# Shaping an antibody interface against a Frankiaceae acylphosphatase

Target, an acylphosphatase from Frankiaceae: MPTPPSQSATSATVGGGSAGSVEPIRLTASVFGLVQGVGFRDYVRTKGRRLGLVGSATNRPDGGVDVIAEGPAEGCDALLELLVTGHTPGRTDRVEHAIGPAVGGLAGFVRR

Starting antibody Fv, with VH and VL each numbered sequentially: VH: QITLKESGPTLVKPTQTLTLTCTVSGFSLTSYHVHWIRQPPGKALEWLGVIWHDGSTDYNAAFMSRLTITKDNSKNQVVLTMNNMDPVDTATYYCARTPVFEGHFDYWGQGTLVTVSS VL: DIQMTQSPSSLSASVGDRVTITCKASQDVELFLAWYQQKPGKAPKLLIYDAFARHTGVPDRFSGSGYGTDFTFTISSLQPEDIATYFCQQSLELPYTFGQGTKLEIK

Predicted complex (target, then binder):
Amino acid sequence: MPTPPSQSATSATVGGGSAGSVEPIRLTASVFGLVQGVGFRDYVRTKGRRLGLVGSATNRPDGGVDVIAEGPAEGCDALLELLVTGHTPGRTDRVEHAIGPAVGGLAGFVRR
Amino acid sequence: QITLKESGPTLVKPTQTLTLTCTVSGFSLTSYHVHWIRQPPGKALEWLGVIWHDGSTDYNAAFMSRLTITKDNSKNQVVLTMNNMDPVDTATYYCARTPVFEGHFDYWGQGTLVTVSS
Amino acid sequence: DIQMTQSPSSLSASVGDRVTITCKASQDVELFLAWYQQKPGKAPKLLIYDAFARHTGVPDRFSGSGYGTDFTFTISSLQPEDIATYFCQQSLELPYTFGQGTKLEIK
Repeated sequence: MPTPPSQSATSATVGGGSAGSVEPIRLTASVFGLVQGVGFRDYVRTKGRRLGLVGSATNRPDGGVDVIAEGPAEGCDALLELLVTGHTPGRTDRVEHAIGPAVGGLAGFVRR
Repeated sequence: QITLKESGPTLVKPTQTLTLTCTVSGFSLTSYHVHWIRQPPGKALEWLGVIWHDGSTDYNAAFMSRLTITKDNSKNQVVLTMNNMDPVDTATYYCARTPVFEGHFDYWGQGTLVTVSS
Repeated sequence: DIQMTQSPSSLSASVGDRVTITCKASQDVELFLAWYQQKPGKAPKLLIYDAFARHTGVPDRFSGSGYGTDFTFTISSLQPEDIATYFCQQSLELPYTFGQGTKLEIK
């Protein structure tokens, strides 16, 4: 195993999030643009897991995607930066977001 | 204006210890990971190891008995020490950084060729 | 360790041609695949990360696609300054590993 004995499984290959004992936060975001049917939700899910986050990416009836993510502040901030800068599949026109305390009750990072 | 620069000897003899210093500018060593990677002439790049932003390390198992990576955050320096050099270790040695949570090398040093010869 | 195998090993093409290079991982690396350009005597330069994402300042003639084990890198219209060796790199697990490279030359 290339990682220390006490590592979490998700942080071993990039070193992030392995030592922090910070209270988790919640990121909520609504992403608008050409973001359905282009691999956007799968990208967010895969990156969210790498960032040590749990949450969801859910298609909206209006063509946008709702993102909920909980975990380390550094991970949520990194995910938000990806969403806002549009370094995601498709075309991002606008992102609405909020940060608050974690609510809990999430398992894994899923797409809906 | 993000830079990394490798410095150290370019010629070492077999069995000697190589010490290379990577001096960084434009970012903090507490906010990024720094890796050492080498490229033997005409061959693929080989990942040697990393010092993570928190100061912990991981090494390629093929080299781990001979490698030590340390850093001084205040001096912006990352140091590679590689013992018992052999002519097969002749390569260009790079330091490169990854963002926290990423495994791609967004900035590289220019590299330094180290020749191991009698 | 995860082995990364590129095809072809070398390639010769004309300015304006579409160029395609493939990279195959010996096991699933999800999207954690990057592409680099390396000119003779120079350090590698990041072009693509997360299989498809273009690094800042990289021209949009460079693109990538794939997931899992099979990845493709494309130059849509080859330019004279694109003479280089191109290689892939996985970052799913340590040690990070690199393809052997594809040397691109212009006719």

All structures and binding outcomes here are computed predictions, not measurements.

## CDR-L1 and the CDR2 loops

The first variant changes VL E to D at position 30, F to I at 32 and D to T at 50. Originally, VL E30 forms a salt bridge with target R49, and VL F32 rests against target T46 and R50. VL D50 hydrogen-bonds to target Y43 and pairs with target K47.

In this variant, predicted binding is far weaker than in the running best, the starting design. No reliable pose emerges. Shortening one acid and removing another may undermine both salt bridges, but the swaps cannot be judged separately.

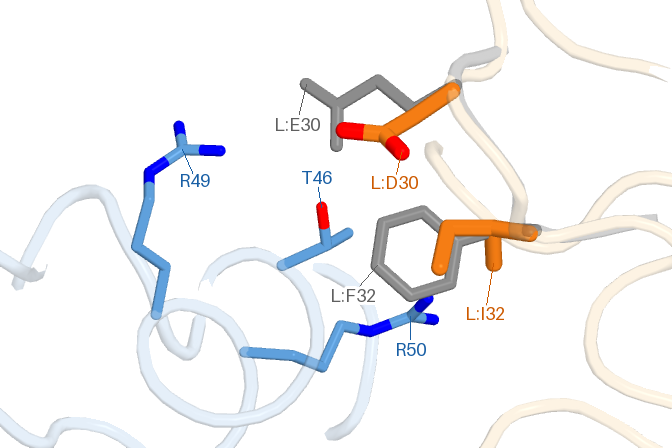
VL E to D at 30 and F to I at 32, overlaid on the earlier pose, with old side chains gray, new ones orange, and target T46, R49 and R50 blue. Dashes in these pictures mark polar contacts in a single prediction; the text goes by what most predictions agree on, which may be fewer bonds.

The next variant changes VH W to Y at position 52, VL D to N at 50 and VL L to I at 94. VH W52 contacts target V14 and G15, VL D50 holds target Y43 and K47, and VL L94 touches target P2.

With these swaps in place, the binder is predicted to underperform the running best badly, and its placement is uncertain. Both variants so far neutralize VL D50, suggesting that its charge matters.

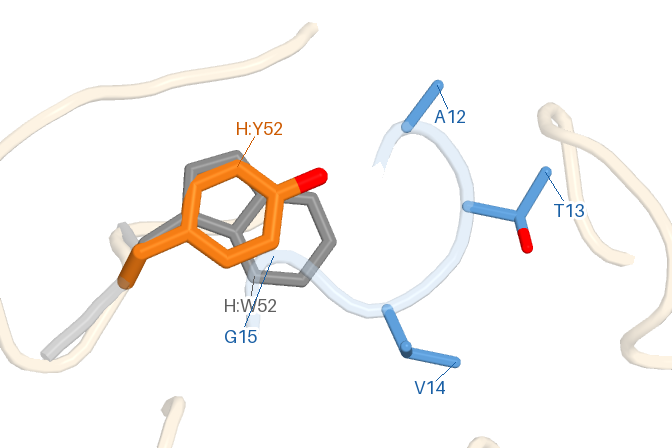
VH W to Y at 52, overlaid on the earlier pose near target V14 and G15.

## CDR-H3

A single swap changes VH F to H at position 101, where phenylalanine lies against target G16, G17, L51, E74 and G75.

Against the running best, histidine likely loses on predicted binding. Its contacts cannot be assigned confidently, but a smaller, more polar ring probably suits the hydrophobic target L51 less well.

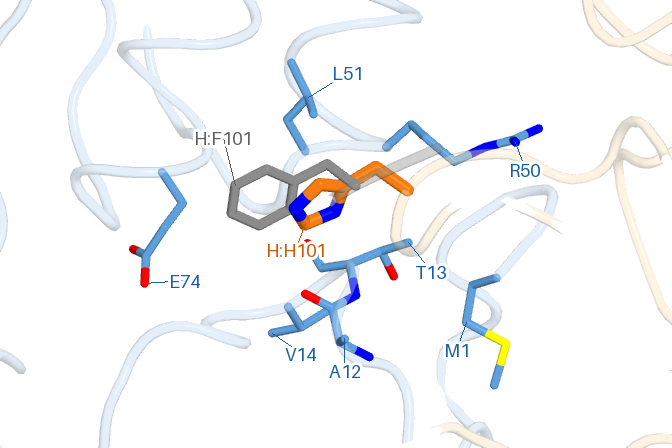
VH F to H at 101, with target R50, L51 and E74.

Next door, VH V changes to R at position 100. The valine only grazes target G16.

For this variant, the predicted strength of binding grows, and it becomes the running best. Arginine reaches target E74, where its length and positive charge plausibly suit the acidic side chain. Elsewhere, VL L92 gains contact with target S8.

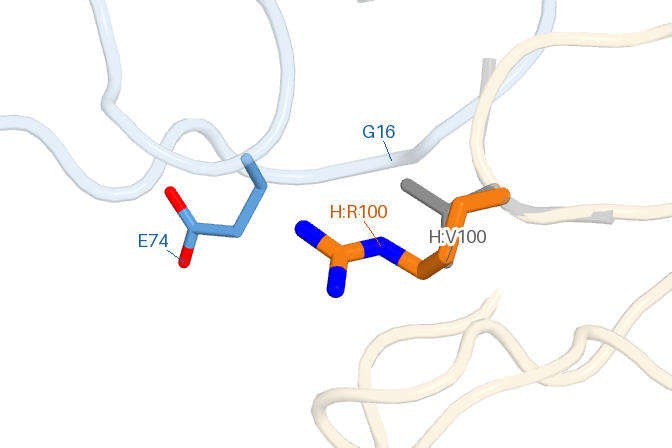
VH V to R at 100, with target G16 and E74.

## Around target R49 and R50

VH H changes to N at position 53, together with VL E to W at 30. The histidine brushes target G15, while the glutamate pairs with target R49.

In this variant, modelled binding is much weaker than in the running best, with no dependable pose. Trading a salt bridge for a bulky neutral ring is a plausible cause, though the VH swap may contribute.

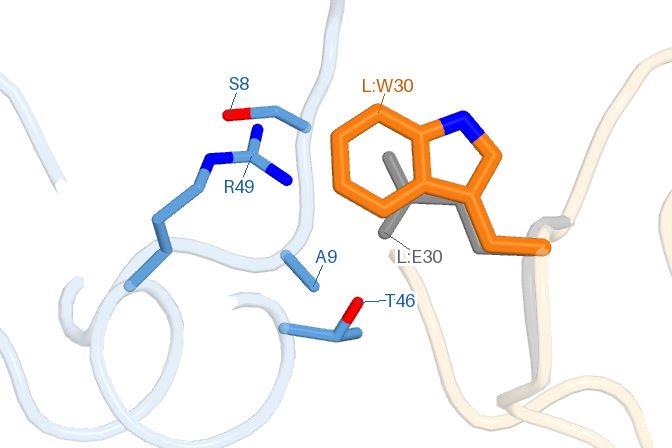
VL E to W at 30, overlaid on the earlier pose near target T46 and R49.

In CDR-L3, VL S changes to D at position 91 and E to T at 93. The serine hydrogen-bonds to target R50 through both backbone and side chain, and the glutamate skims target T13.

With these swaps in place, the binder roughly matches the running best in predicted binding, and neither is kept. VL D91 retains the backbone bond and forms a salt bridge with target R50, while VL T93 remains marginal. VH D54 gains contact with target G16, but packing on target G15 and S8 is lost, perhaps offsetting the gains.

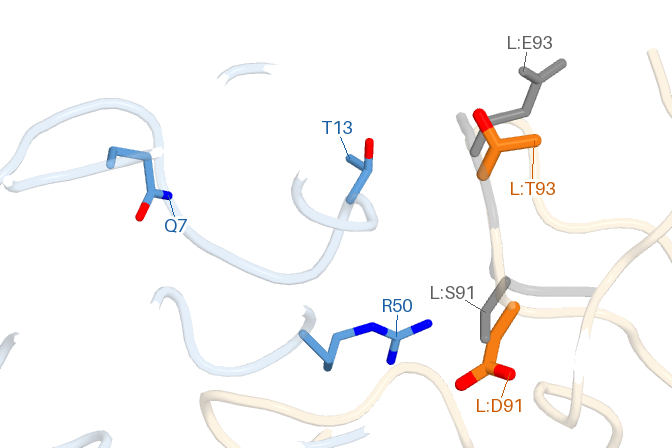
VL S to D at 91 and E to T at 93, with target Q7, T13 and R50.

Another variant changes VL F to P at position 32 and S to R at 91. Both original residues contact target R50, and the phenylalanine also meets target T46.

Against the running best, this pair likely loses heavily on computed binding and yields no trustworthy pose. Proline may distort CDR-L1, and arginine may repel target R50.

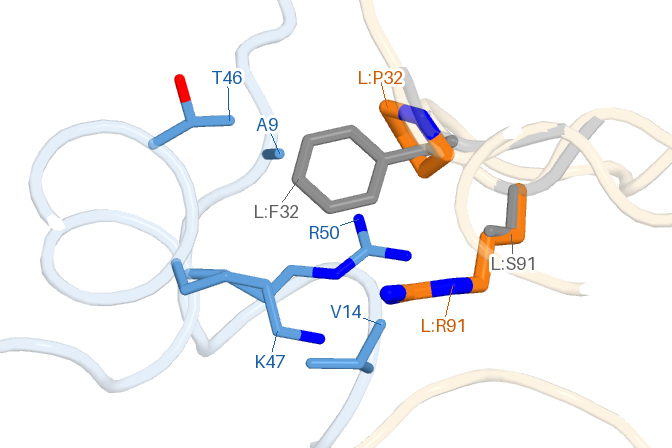
VL F to P at 32 and S to R at 91, overlaid on the earlier pose near target T46, K47 and R50.

Within CDR-L1, VL L changes to F at position 31 and F to E at 32. The leucine touches target Y43 and T46, and the outgoing phenylalanine touches target T46 and R50.

For this variant, predicted binding strengthens, and both swaps join the running best. VL F31 keeps the leucine's partners and adds target D42 and P89, while VL E32 preserves its packing and forms a salt bridge with target R50. Broader packing and complementary charge may both help.

The pose also shifts. VL E30 gains a hydrogen bond to target T46, and framework residue VL Y67 meets target D42 and R45, while VH H33 and W52 release target V14.

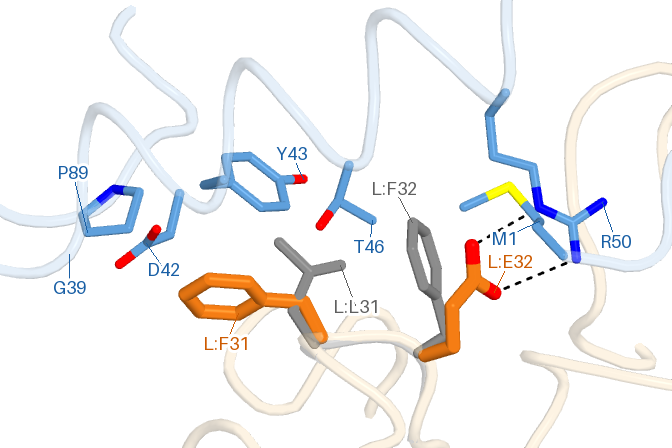
VL L to F at 31 and F to E at 32 near target D42, Y43, T46, R50 and P89, with the old binder overlaid on the new pose.

## The CDR3 loops and the patch around target Y43

The next swaps are VH R to N at position 100 and VL F to Y at 52. In the current pose, the arginine forms a salt bridge with target E74, and the phenylalanine sits against target Y43, T88 and P89.

In this variant, expected binding is far weaker than in the running best. VH N100 scarcely reaches target P4 and E74, and VL Y52 loses target T88. The missing salt bridge and reduced packing could each contribute.

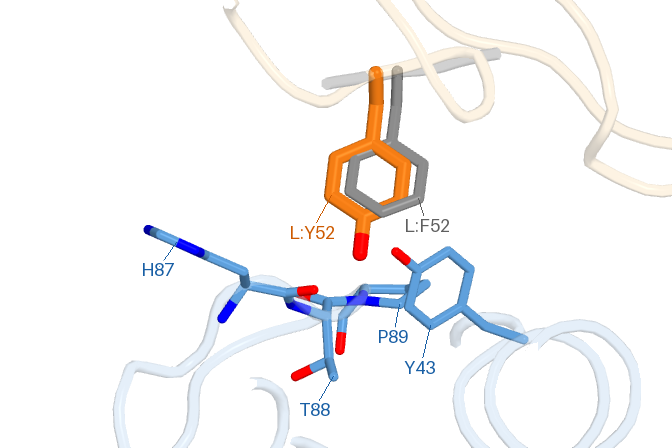
VL F to Y at 52, with target Y43, H87, T88 and P89.

Three VL swaps follow: F to I at position 31, S to K at 91 and L to Y at 94. VL F31 covers target D42, Y43, T46 and P89, the VL S91 backbone bonds to target R50, and VL L94 now lacks a stable partner.

With these in place, the binder is predicted to fall far short of the running best, and its pose is unresolved. Lysine, like arginine earlier, may repel target R50, and isoleucine may cover less surface than the ring.

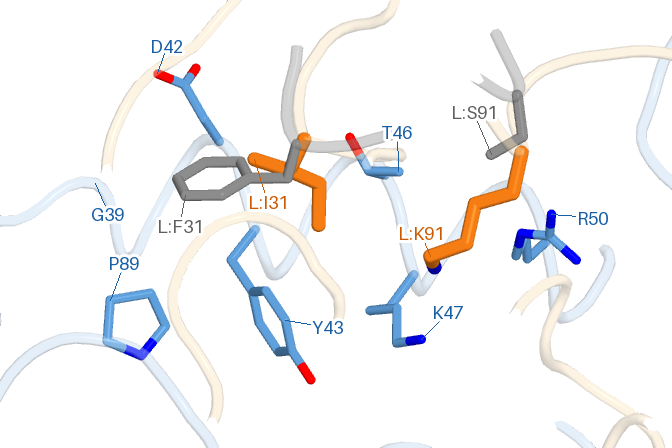
VL F to I at 31 and S to K at 91, with target D42, Y43, T46, R50 and P89.

Another combination changes VH R to H at position 100, VL F to Q at 52 and VL E to M at 93. The arginine pairs with target E74, the phenylalanine contacts target Y43, T88 and P89, and the glutamate makes no lasting contact.

Against the running best, this set likely loses by a wide margin on predicted binding. No pose is convincing, but the result again suggests that the charge at VH 100, the ring at VL 52, or both are important.

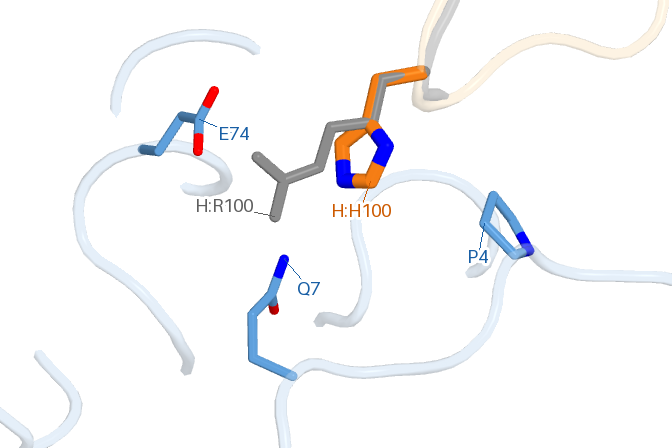
VH R to H at 100, overlaid on the earlier pose near target P4, Q7 and E74.

Next, VL F returns to L at position 31, and VL L changes to R at 92. The ring spans target D42, Y43, T46 and P89, whereas VL L92 has no consistent partner.

For this variant, the predicted strength of binding shrinks. VL L31 reaches only target Y43 and T46, and VL R92 presses against the like-charged target R49. In the shifted pose, VL E32 gains a salt bridge to target R49, but VL D50 loses target Y43 and VL F52 loses target T88. Reduced packing and repulsion are both plausible causes.

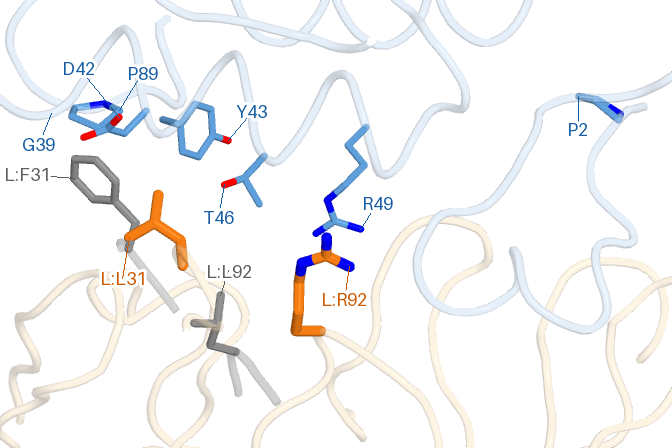
VL F to L at 31 and L to R at 92, with target D42, Y43, T46, R49 and P89.

Three aromatic swaps change VL L to F at position 92, L to W at 94 and Y to W at 96. Neither leucine holds the target steadily, and the tyrosine just brushes target R50.

With these in place, the binder is expected to roughly match the running best, which stays unchanged. The pose shifts, and VL F92 and W94 form backbone hydrogen bonds with target T10 and Q7, respectively. Both tryptophans touch target A9. The added contacts do not explain the tie, although this N-terminal stretch of the target may be too flexible to reward them.

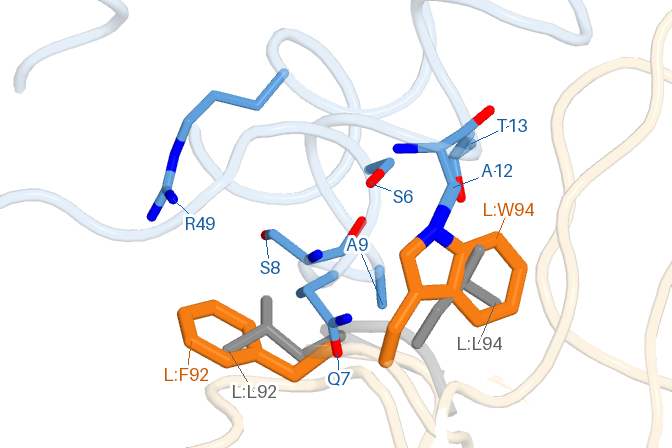
VL L to F at 92 and L to W at 94 near target Q7, A9 and A12, with the old binder overlaid on the new pose.

## The interface rim and the target loop at H87 to P89

VH S changes to I at position 56, alongside VL F to E at 31. The serine grazes target P5, while the ring lies across target D42, Y43, T46 and P89.

In this variant, computed binding is far weaker than in the running best, with no settled pose. Glutamate probably sacrifices aromatic packing while bringing a negative charge near target D42.

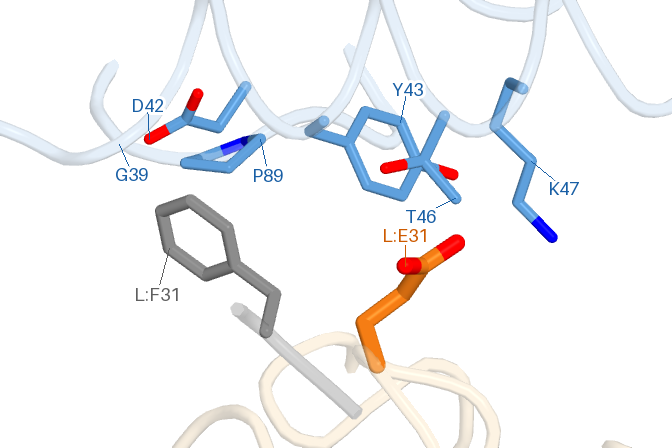
VL F to E at 31, with target D42, Y43, T46 and P89.

A further variant changes VH H to D at position 33, VL A to R at 53 and VL H to Y at 55. None of the outgoing residues has a stable target contact in the current pose.

Against the running best, this set likely wins on predicted binding, and all three swaps are kept. The pose shifts, and VL R53 hydrogen-bonds to target Y43 and H87 while resting against the latter. VH D33 and VL Y55 find no steady partner. Arginine's reach is the most visible explanation, though no variant isolates it.

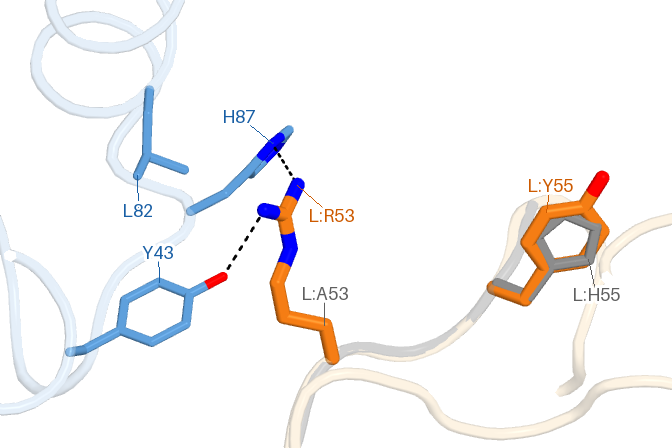
VL A to R at 53 and H to Y at 55, with target Y43, L82 and H87 and the old binder overlaid on the new pose.

## The whole interface

The overall best design carries VH D33 and R100 with VL F31, E32, R53 and Y55. It has a confidently modelled interface and is predicted to bind far better than the starting design.

Final design: VH: QITLKESGPTLVKPTQTLTLTCTVSGFSLTSYDVHWIRQPPGKALEWLGVIWHDGSTDYNAAFMSRLTITKDNSKNQVVLTMNNMDPVDTATYYCARTPRFEGHFDYWGQGTLVTVSS VL: DIQMTQSPSSLSASVGDRVTITCKASQDVEFELAWYQQKPGKAPKLLIYDAFRRYTGVPDRFSGSGYGTDFTFTISSLQPEDIATYFCQQSLELPYTFGQGTKLEIK

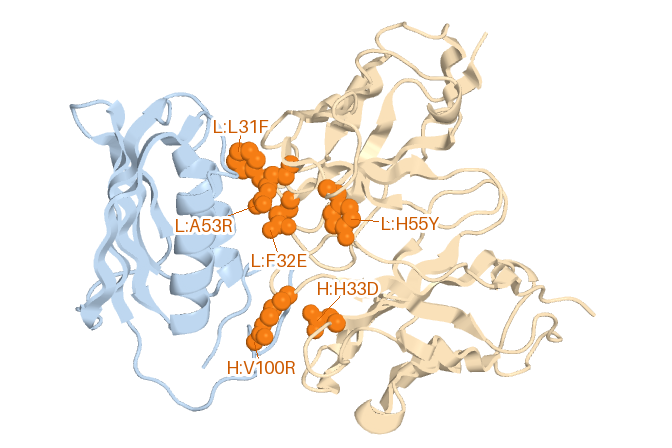
The final complex, with the target pale blue, the binder pale orange and side chains that differ from the start as orange spheres.

The predictions favor acids facing the target's basic helix. VL E30 pairs with target R49, VL E32 with target R50, and both VL D50 and VH E102 with target K47. At VL 91, serine or aspartate preserves a backbone bond to target R50.

They also favor phenylalanine at VL 31 and 52, around target Y43 and P89, and at VH 101, against target L51. Arginine suits VH 100, opposite target E74, and appears to suit VL 53, beside target Y43 and H87.

The predictions argue against removing the paired acids, replacing those rings, or placing positive charges near target R49 and R50, though most of this evidence comes from combined swaps. Extra contacts with the target's N-terminal stretch bring no clear predicted benefit.